A binder for this site on a BTB domain-containing protein from Panagrolaimus faces a mixed surface. Phenylalanine, leucine and valine side chains lie among lysines, aspartates, histidines and stretches of loop, so the binder must cover nonpolar groups without stranding polar ones away from water. The starting design is a helical minibinder of 72 residues. All structures and binding outcomes here are computed predictions, and none comes from an assay.

Target sequence: MFESNMKEAKENQMFITDFSHEIVEAAIKLCYHQNLTPSTLSVDNKMLLLLFFDKYDIQHPKEYIENLLIKEITSLNVCKLSNCAVVTNAKNLRQHCSNFLQQCLKAFVPISDFDNLDKDFAVHLLKNSFHHVSKTI

Starting binder: NKSESEEELAEILFMILEELLEVIKQGKGSQKDGIKQLLHFIRKVVRGLEDEEVKKKFEKEPDEIMEEIKKQ

Modelled complex:
């Protein structure tokens, strides 16, 4: 029986089956060398790291990756990032994605992959987007 | 308690549907695709609700809005 999630990850990566060896190795490196910015990490890999740090409750690296992802929000990835922020409870990323999406909704501009947005997040988004433009009943 | 939360959601969705109808009646065709996307999303949200009385409130309204869009 293995102890602590972080010690377990360092000593026996085979018990972390939810994540590839590459993601586990990157997560461990960020825990010990957090000032290194991996230039080769994709947005998708950064989201996997956010999921890793959330699953194992490792807050400081989680916040670091969250801040990197905020800088990479685009019209093409905002729905995917929003769903990731919801799942990981990444509040700052969630708020930035919400602000980006609200601007699109207020202008009635189509949003890529909007149908895949988390329903509870989308309800919150709609509440904040339209309370200023609703007609009086 | 989930019924109360879904009732609040229904009020918000009705406000949004009324706004969409007003925008459509103004005849601003450049917003049509964004309105259709939002309408389809609202339909998806409503289909996911558990409260059948709340779902009944939305049986006809999205279709009526789509018919107004087609008139333009």
């Amino acid at each position: 029986m293995f102890e602590s999630n972080m010690k377990e990850a360092k000593e026996n990566q085979m018990f972390i089956t939810d994540f590839s060896h590459e993601i586990v190795e990157a997560a461990i490196k960020l825990c010990y060398h957090q000032n290194l910015t991996p230039s080769t990490l994709s947005v998708d890999n950064k989201m996997l790291l956010l999921l890793f740090f959330d699953k194992y409750d490792i807050q400081h690296p989680k916040e670091y990756i969250e801040n990197l992802l905020i800088k990479e929000i685009t019209s093409l990835n905002v729905c995917k990032l929003s769903n990731c922020a919801v799942v990981t409870n990444a509040k700052n990323l969630r708020q930035h994605c919400s602000n980006f999406l609200q601007q699109c909704l207020k202008a009635f501009v189509p949003i890529s992959d909007f149908d895949n947005l988390d329903k509870d997040f989308a309800v919150h988004l709609l509440k904040n987007s339209f309370h200023h433009v609703s007609k009086t009943i | 308690n989930k019924s109360e939360s879904e009732e609040e959601l229904a009020e918000i969705l009705f406000m949004i549907l009324e706004e969409l109808l007003e925008v459509i009646k103004q005849g601003k065709g450049s917003q049509k695709d964004g309105i259709k996307q939002l309408l389809h999303f609202i339909r998806k949200v409503v289909r996911g609700l558990e409260d059948e009385e709340v779902k009944k409130k939305f049986e006809k309204e999205p279709d009526e809005i789509m018919e107004e869009i087609k008139k333009q």

Edits are always in the binder, and residues numbered above 100 belong to the target.

## Variant 1: G34R+L38V

In helix 2, G34 grazes target F108 and P110, while L38 rests on F130. The G34R+L38V change is predicted to hurt binding severely. No reliable complex emerges. Arginine may not fit where glycine approaches the target loop, and valine may be too short, but the effects cannot be separated.

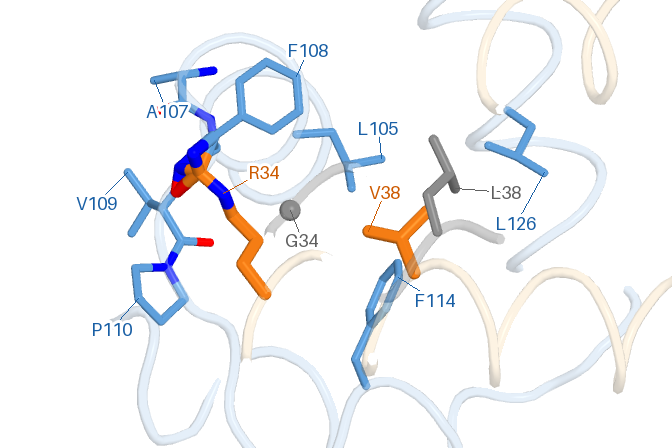
G34R+L38V near target L105, F108 and P110, with old side chains gray, new ones orange and target residues blue. Here and below, any dashes link polar atoms that lie close in one sampled model; only those that persist from model to model count as bonds in the text.

## Variant 2: Q31K

Q31, in helix 2, lies against target F108. Q31K is flagged for a predicted affinity gain and becomes the running best. Lysine keeps the F108 contact, and binder L38 now reaches target L105. A small shift in how the helix sits may account for the benefit.

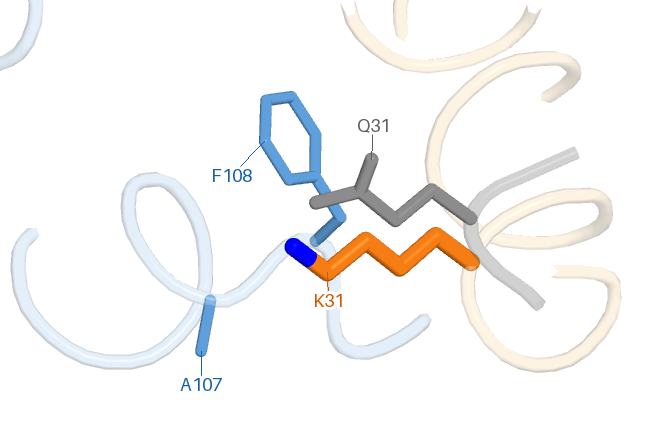
Q31K beside target A107 and F108.

## Variant 3: F41I+K44R

Farther along helix 2, F41 meets target F114, A122 and L126, while K44 brushes D115 and K119. For this binder, F41I+K44R is expected to hinder binding and is dropped. R44 hydrogen-bonds to the backbone of D115 and L117, but I41 loses L126. The lost nonpolar packing may outweigh the new bonds in this setting.

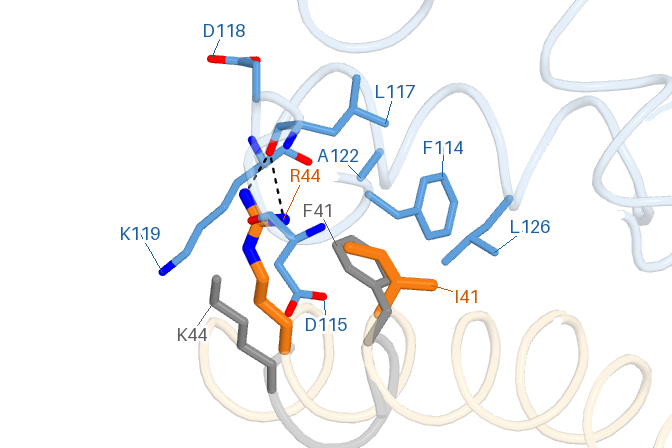
F41I+K44R among target F114, D115, L117, A122 and L126.

## Variant 4: I12Q+I35Y

I12 in helix 1 touches target K127, and I35 in helix 2 touches F108. Swapping in I12Q+I35Y is predicted to leave a much weaker binder. Its placement on the target is uncertain. Glutamine may be too polar for its position, tyrosine too bulky, or both.

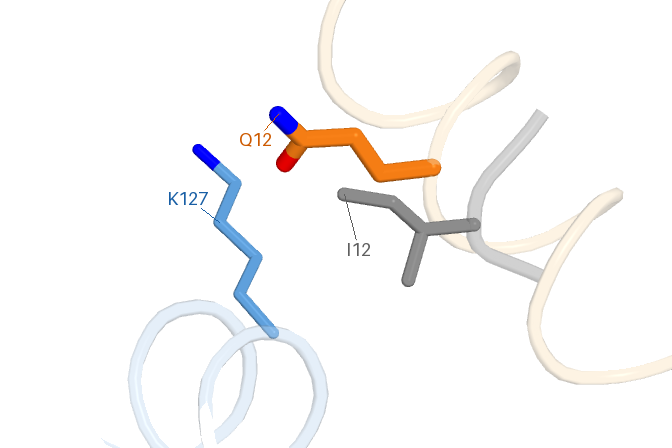
I12Q beside target K127.

## Variant 5: M15N+F41N

M15 in helix 1 has no lasting target contact, whereas F41 covers F114, A122 and L126. The binder bearing M15N+F41N is modelled to stick far worse than the running best. No dependable binding mode is found. Asparagine is probably a poor cover for that nonpolar patch, and its low helix propensity could matter at either position.

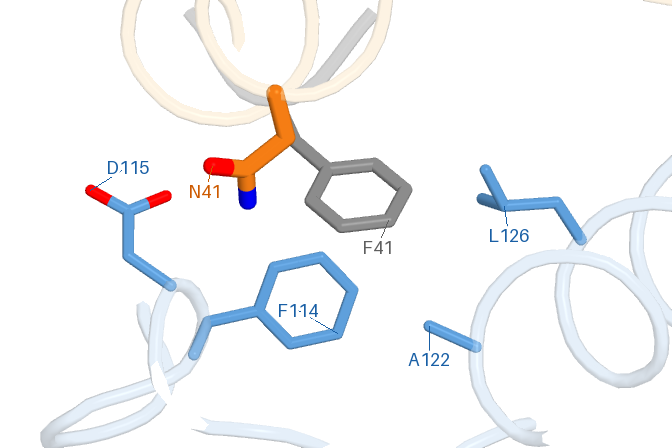
F41N, overlaid on the earlier design's pose, near target F114, A122 and L126.

## Variant 6: L13F+K31E

L13 in helix 1 only skims target L126, and K31 leans on F108. When L13F+K31E is introduced, the computed complex is weaker. Both new residues keep the same partners, so the contacts do not explain the loss. Charge reversal at 31 and extra bulk at 13 are both candidates.

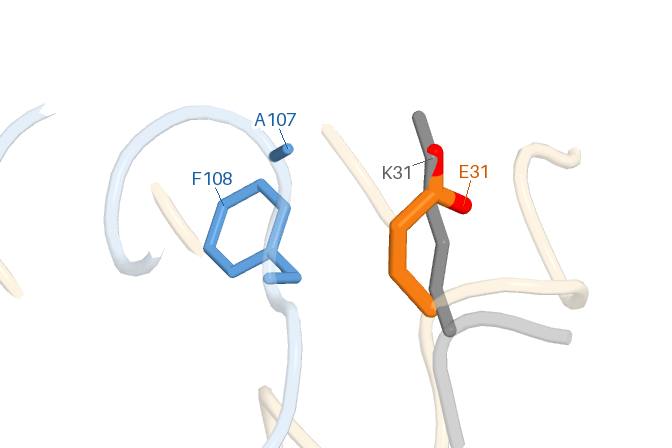
K31E next to target A107 and F108.

## Variant 7: I12E+I16W

Along helix 1, I12 contacts target K127, and I16 contacts L126 and F130. The I12E+I16W change greatly hurts predicted binding. The binder cannot be placed with confidence. Although glutamate could in principle pair with K127, it sacrifices nonpolar surface, and tryptophan may crowd the interface near F130.

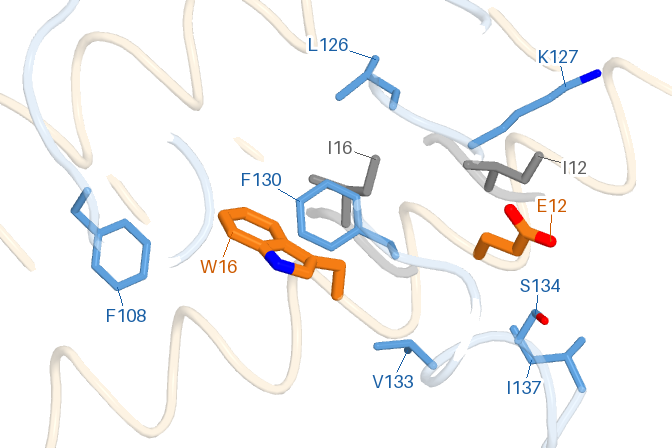
I12E+I16W near target L126, K127 and F130.

## Variant 8: K31L

K31 sits against the ring of target F108. K31L is flagged for a predicted affinity loss, so lysine stays. Leucine still touches F108, which suggests that hydrophobic contact alone is not enough. Lysine's flexibility or positive charge may matter, though no charged partner is evident.

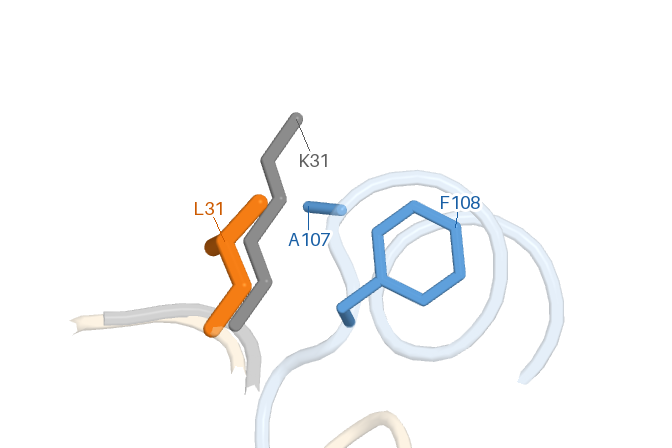
K31L alongside target A107 and F108.

## Variant 9: I12F+L38I+F41I

I12 touches target K127; L38 meets L105, F108 and F130; and F41 meets F114, A122 and L126. For this binder, I12F+L38I+F41I is predicted to help binding, and all three edits are carried forward. F12 spans L126, K127 and F130, I38 keeps leucine's partners, and I41 retains only F114. The wider reach of F12 plausibly offsets the smaller residue at 41, but no variant tests it alone.

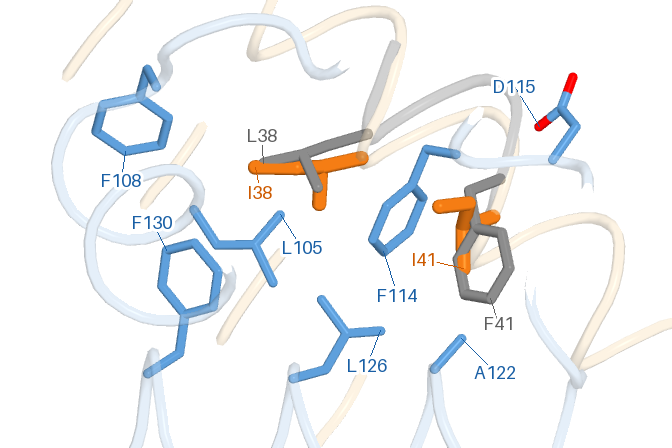
L38I+F41I among target L105, F108, F114 and F130.

## Variant 10: M15K+V45I

M15 still lacks a stable target partner, while V45 in helix 2 touches V123. Swapping in M15K+V45I is expected to give a stronger binder, which becomes the running best. K15 reaches V133 and T136, and I45 stays on V123. Elsewhere, binder E19 gains contact with H132, and binder H40 loses a hydrogen bond to D115. Broader coverage near the target's C-terminus or a fuller fit against V123 could explain the gain.

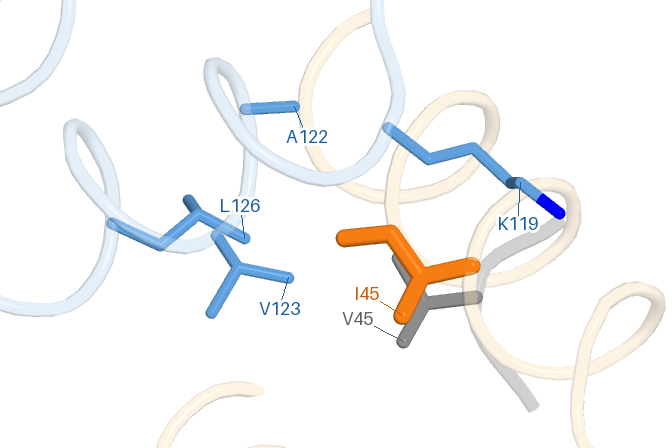
V45I near target A122, V123 and L126.

## Variant 11: E19Y+K44R

E19 in helix 1 lies against target F130 and H132, hydrogen-bonding to the latter, and K44 bonds to the D115 backbone. The binder bearing E19Y+K44R is predicted to stick better than the running best and replaces it. Y19 gives up the hydrogen bond but covers F130, H132 and V133. R44 bonds to the backbone of D115 and L117, despite lying against the like-charged K119, and binder Q37 gains a bond to the V109 backbone. Aromatic packing and backbone bonding may both contribute, although K44R also appears in the weaker variant 3.

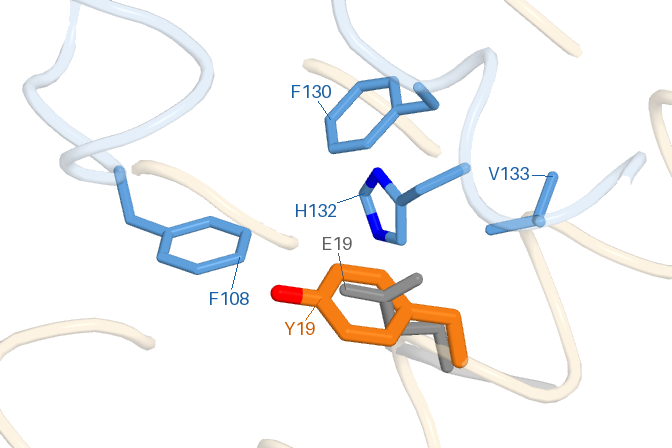
E19Y beside target F130, H132 and V133.

## Variant 12: D33E+F58L

D33 in helix 2 rests on target P110, and F58 in helix 3 makes no persistent target contact. When D33E+F58L is introduced, the modelled complex is about as tight as before, and neither edit is kept. E33 stays on P110 and L58 gains no partner, consistent with an essentially unchanged interface.

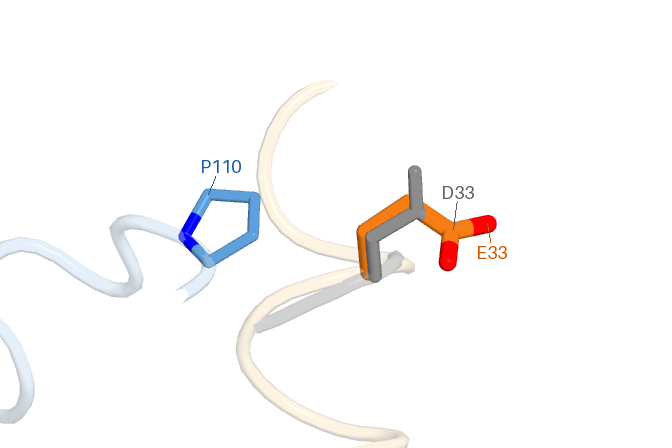
D33E next to target P110.

## Variant 13: L9Y+K15L+R44S

In helix 1, L9 touches target V123 and K15 touches V133, while R44 bonds to the D115 and L117 backbone. The L9Y+K15L+R44S change is computed to hurt binding. Y9 and L15 preserve their contacts, and binder I41 picks up K119, but S44 merely grazes K119. Serine seems too short to replace arginine's hydrogen bonds, a likely cause that is not isolated here.

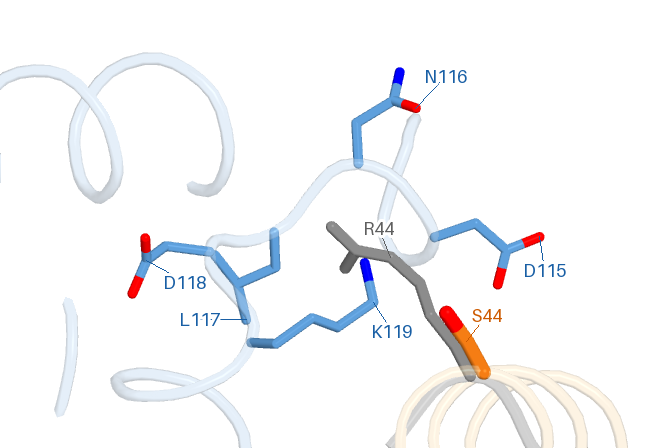
R44S near target D115, L117 and K119.

## Variant 14: V23I+F58L

V23 in helix 1 contacts target F108, while F58 has no regular partner on the target. V23I+F58L is flagged as making little difference to predicted affinity, and the running best stands. I23 still meets F108 and L58 remains uninvolved, so the added carbon at 23 appears to be tolerated without clear benefit.

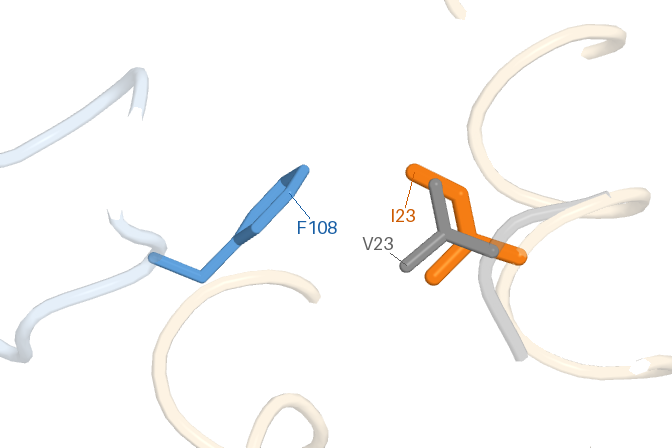
V23I beside target F108.

## Variant 15: I38M

I38 nestles among target L105, F108 and F130. For this binder, I38M is predicted to hinder binding. Methionine keeps only F130, and binder Y19 loses its contact with H132. A branched side chain of leucine or isoleucine size apparently fills this space better than a flexible, linear one.

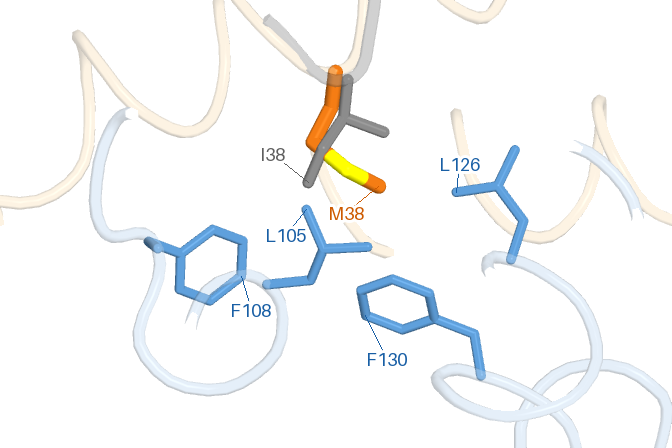
I38M among target L105, F108 and F130.

## Variant 16: F12W+K15W+D33F

F12 now covers target L126, K127, F130 and V133, with K15 on V133 and D33 on P110. Swapping in F12W+K15W+D33F is expected to leave a far weaker binder. W12 keeps K127 and finds H131 but abandons L126, F130 and V133. W15 adds I137, and F33 remains on P110. Tryptophan may be too large for the space F12 occupies, though the other edits could share responsibility.

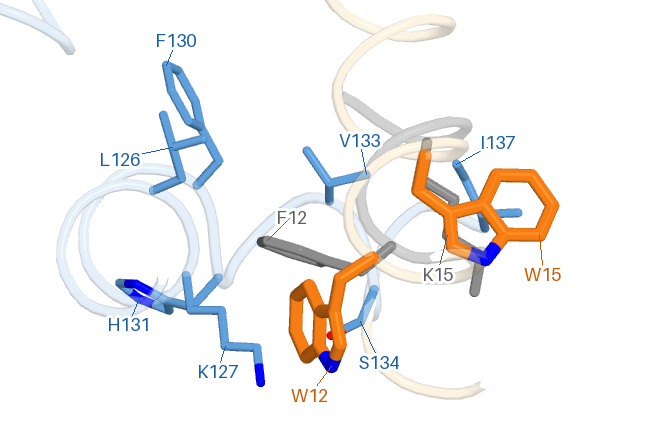
F12W+K15W near target K127, F130, H131, V133 and I137.

## Variant 17: I16E+G34W+I42V

I16 presses on target F130, while in helix 2, G34 lightly contacts F108 and P110, and I42 just reaches L126. The binder bearing I16E+G34W+I42V is predicted to stick far worse than the running best. No trustworthy bound structure results. Burying a charge at 16 and forcing a large ring into position 34 are both plausible causes.

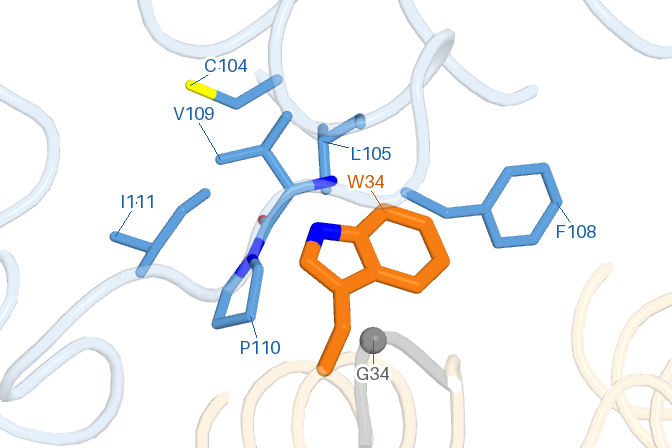
G34W beside target F108, V109 and P110.

## The final design

The best design overall is variant 11, which carries I12F+M15K+E19Y+Q31K+L38I+F41I+K44R+V45I. It is predicted to bind far better than the starting design, and its interface is modelled with confidence.

Final binder: NKSESEEELAEFLFKILEYLLEVIKQGKGSKKDGIKQILHIIRRIVRGLEDEEVKKKFEKEPDEIMEEIKKQ

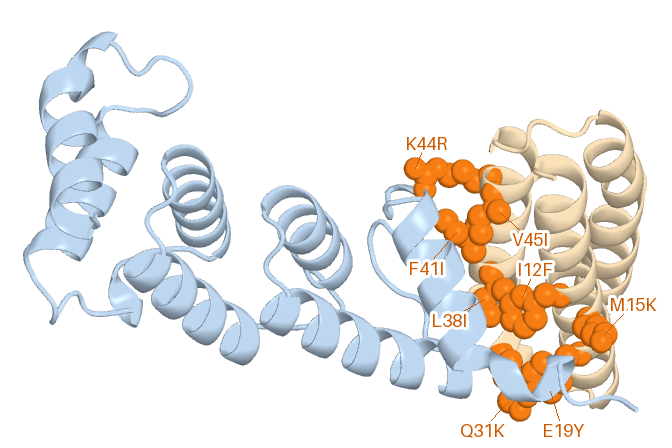
The whole final complex, with the target pale blue, the binder pale orange and side chains that differ from the start as orange spheres.

## What the target wants

The predictions favor a largely nonpolar face across helices 1 and 2. On helix 1, aromatic F12 and Y19 flank I16 and together cover target L126, F130, H132 and V133, with K15 alongside. Binder L20, V23, K31 and I35 surround target F108, and lysine is preferred to glutamine or leucine at 31. Branched I38 bridges L105, F108 and F130, I41 covers F114, A122 and L126 in the final model, and aliphatic L9 and I45 meet V123.

The favored polar contacts use long side chains to reach the target backbone: Q37 to V109 and I111, and R44 to D115 and L117.

The predictions directly disfavor methionine at 38. With less certainty, because the edits come in combinations, they also argue against bulky replacements for G34, polar or acidic residues at 12, 16 and 41, tryptophan at 12 or 16, and a short side chain at 44. Conservative edits at 23 and 33, and leucine at 58, appear to offer little.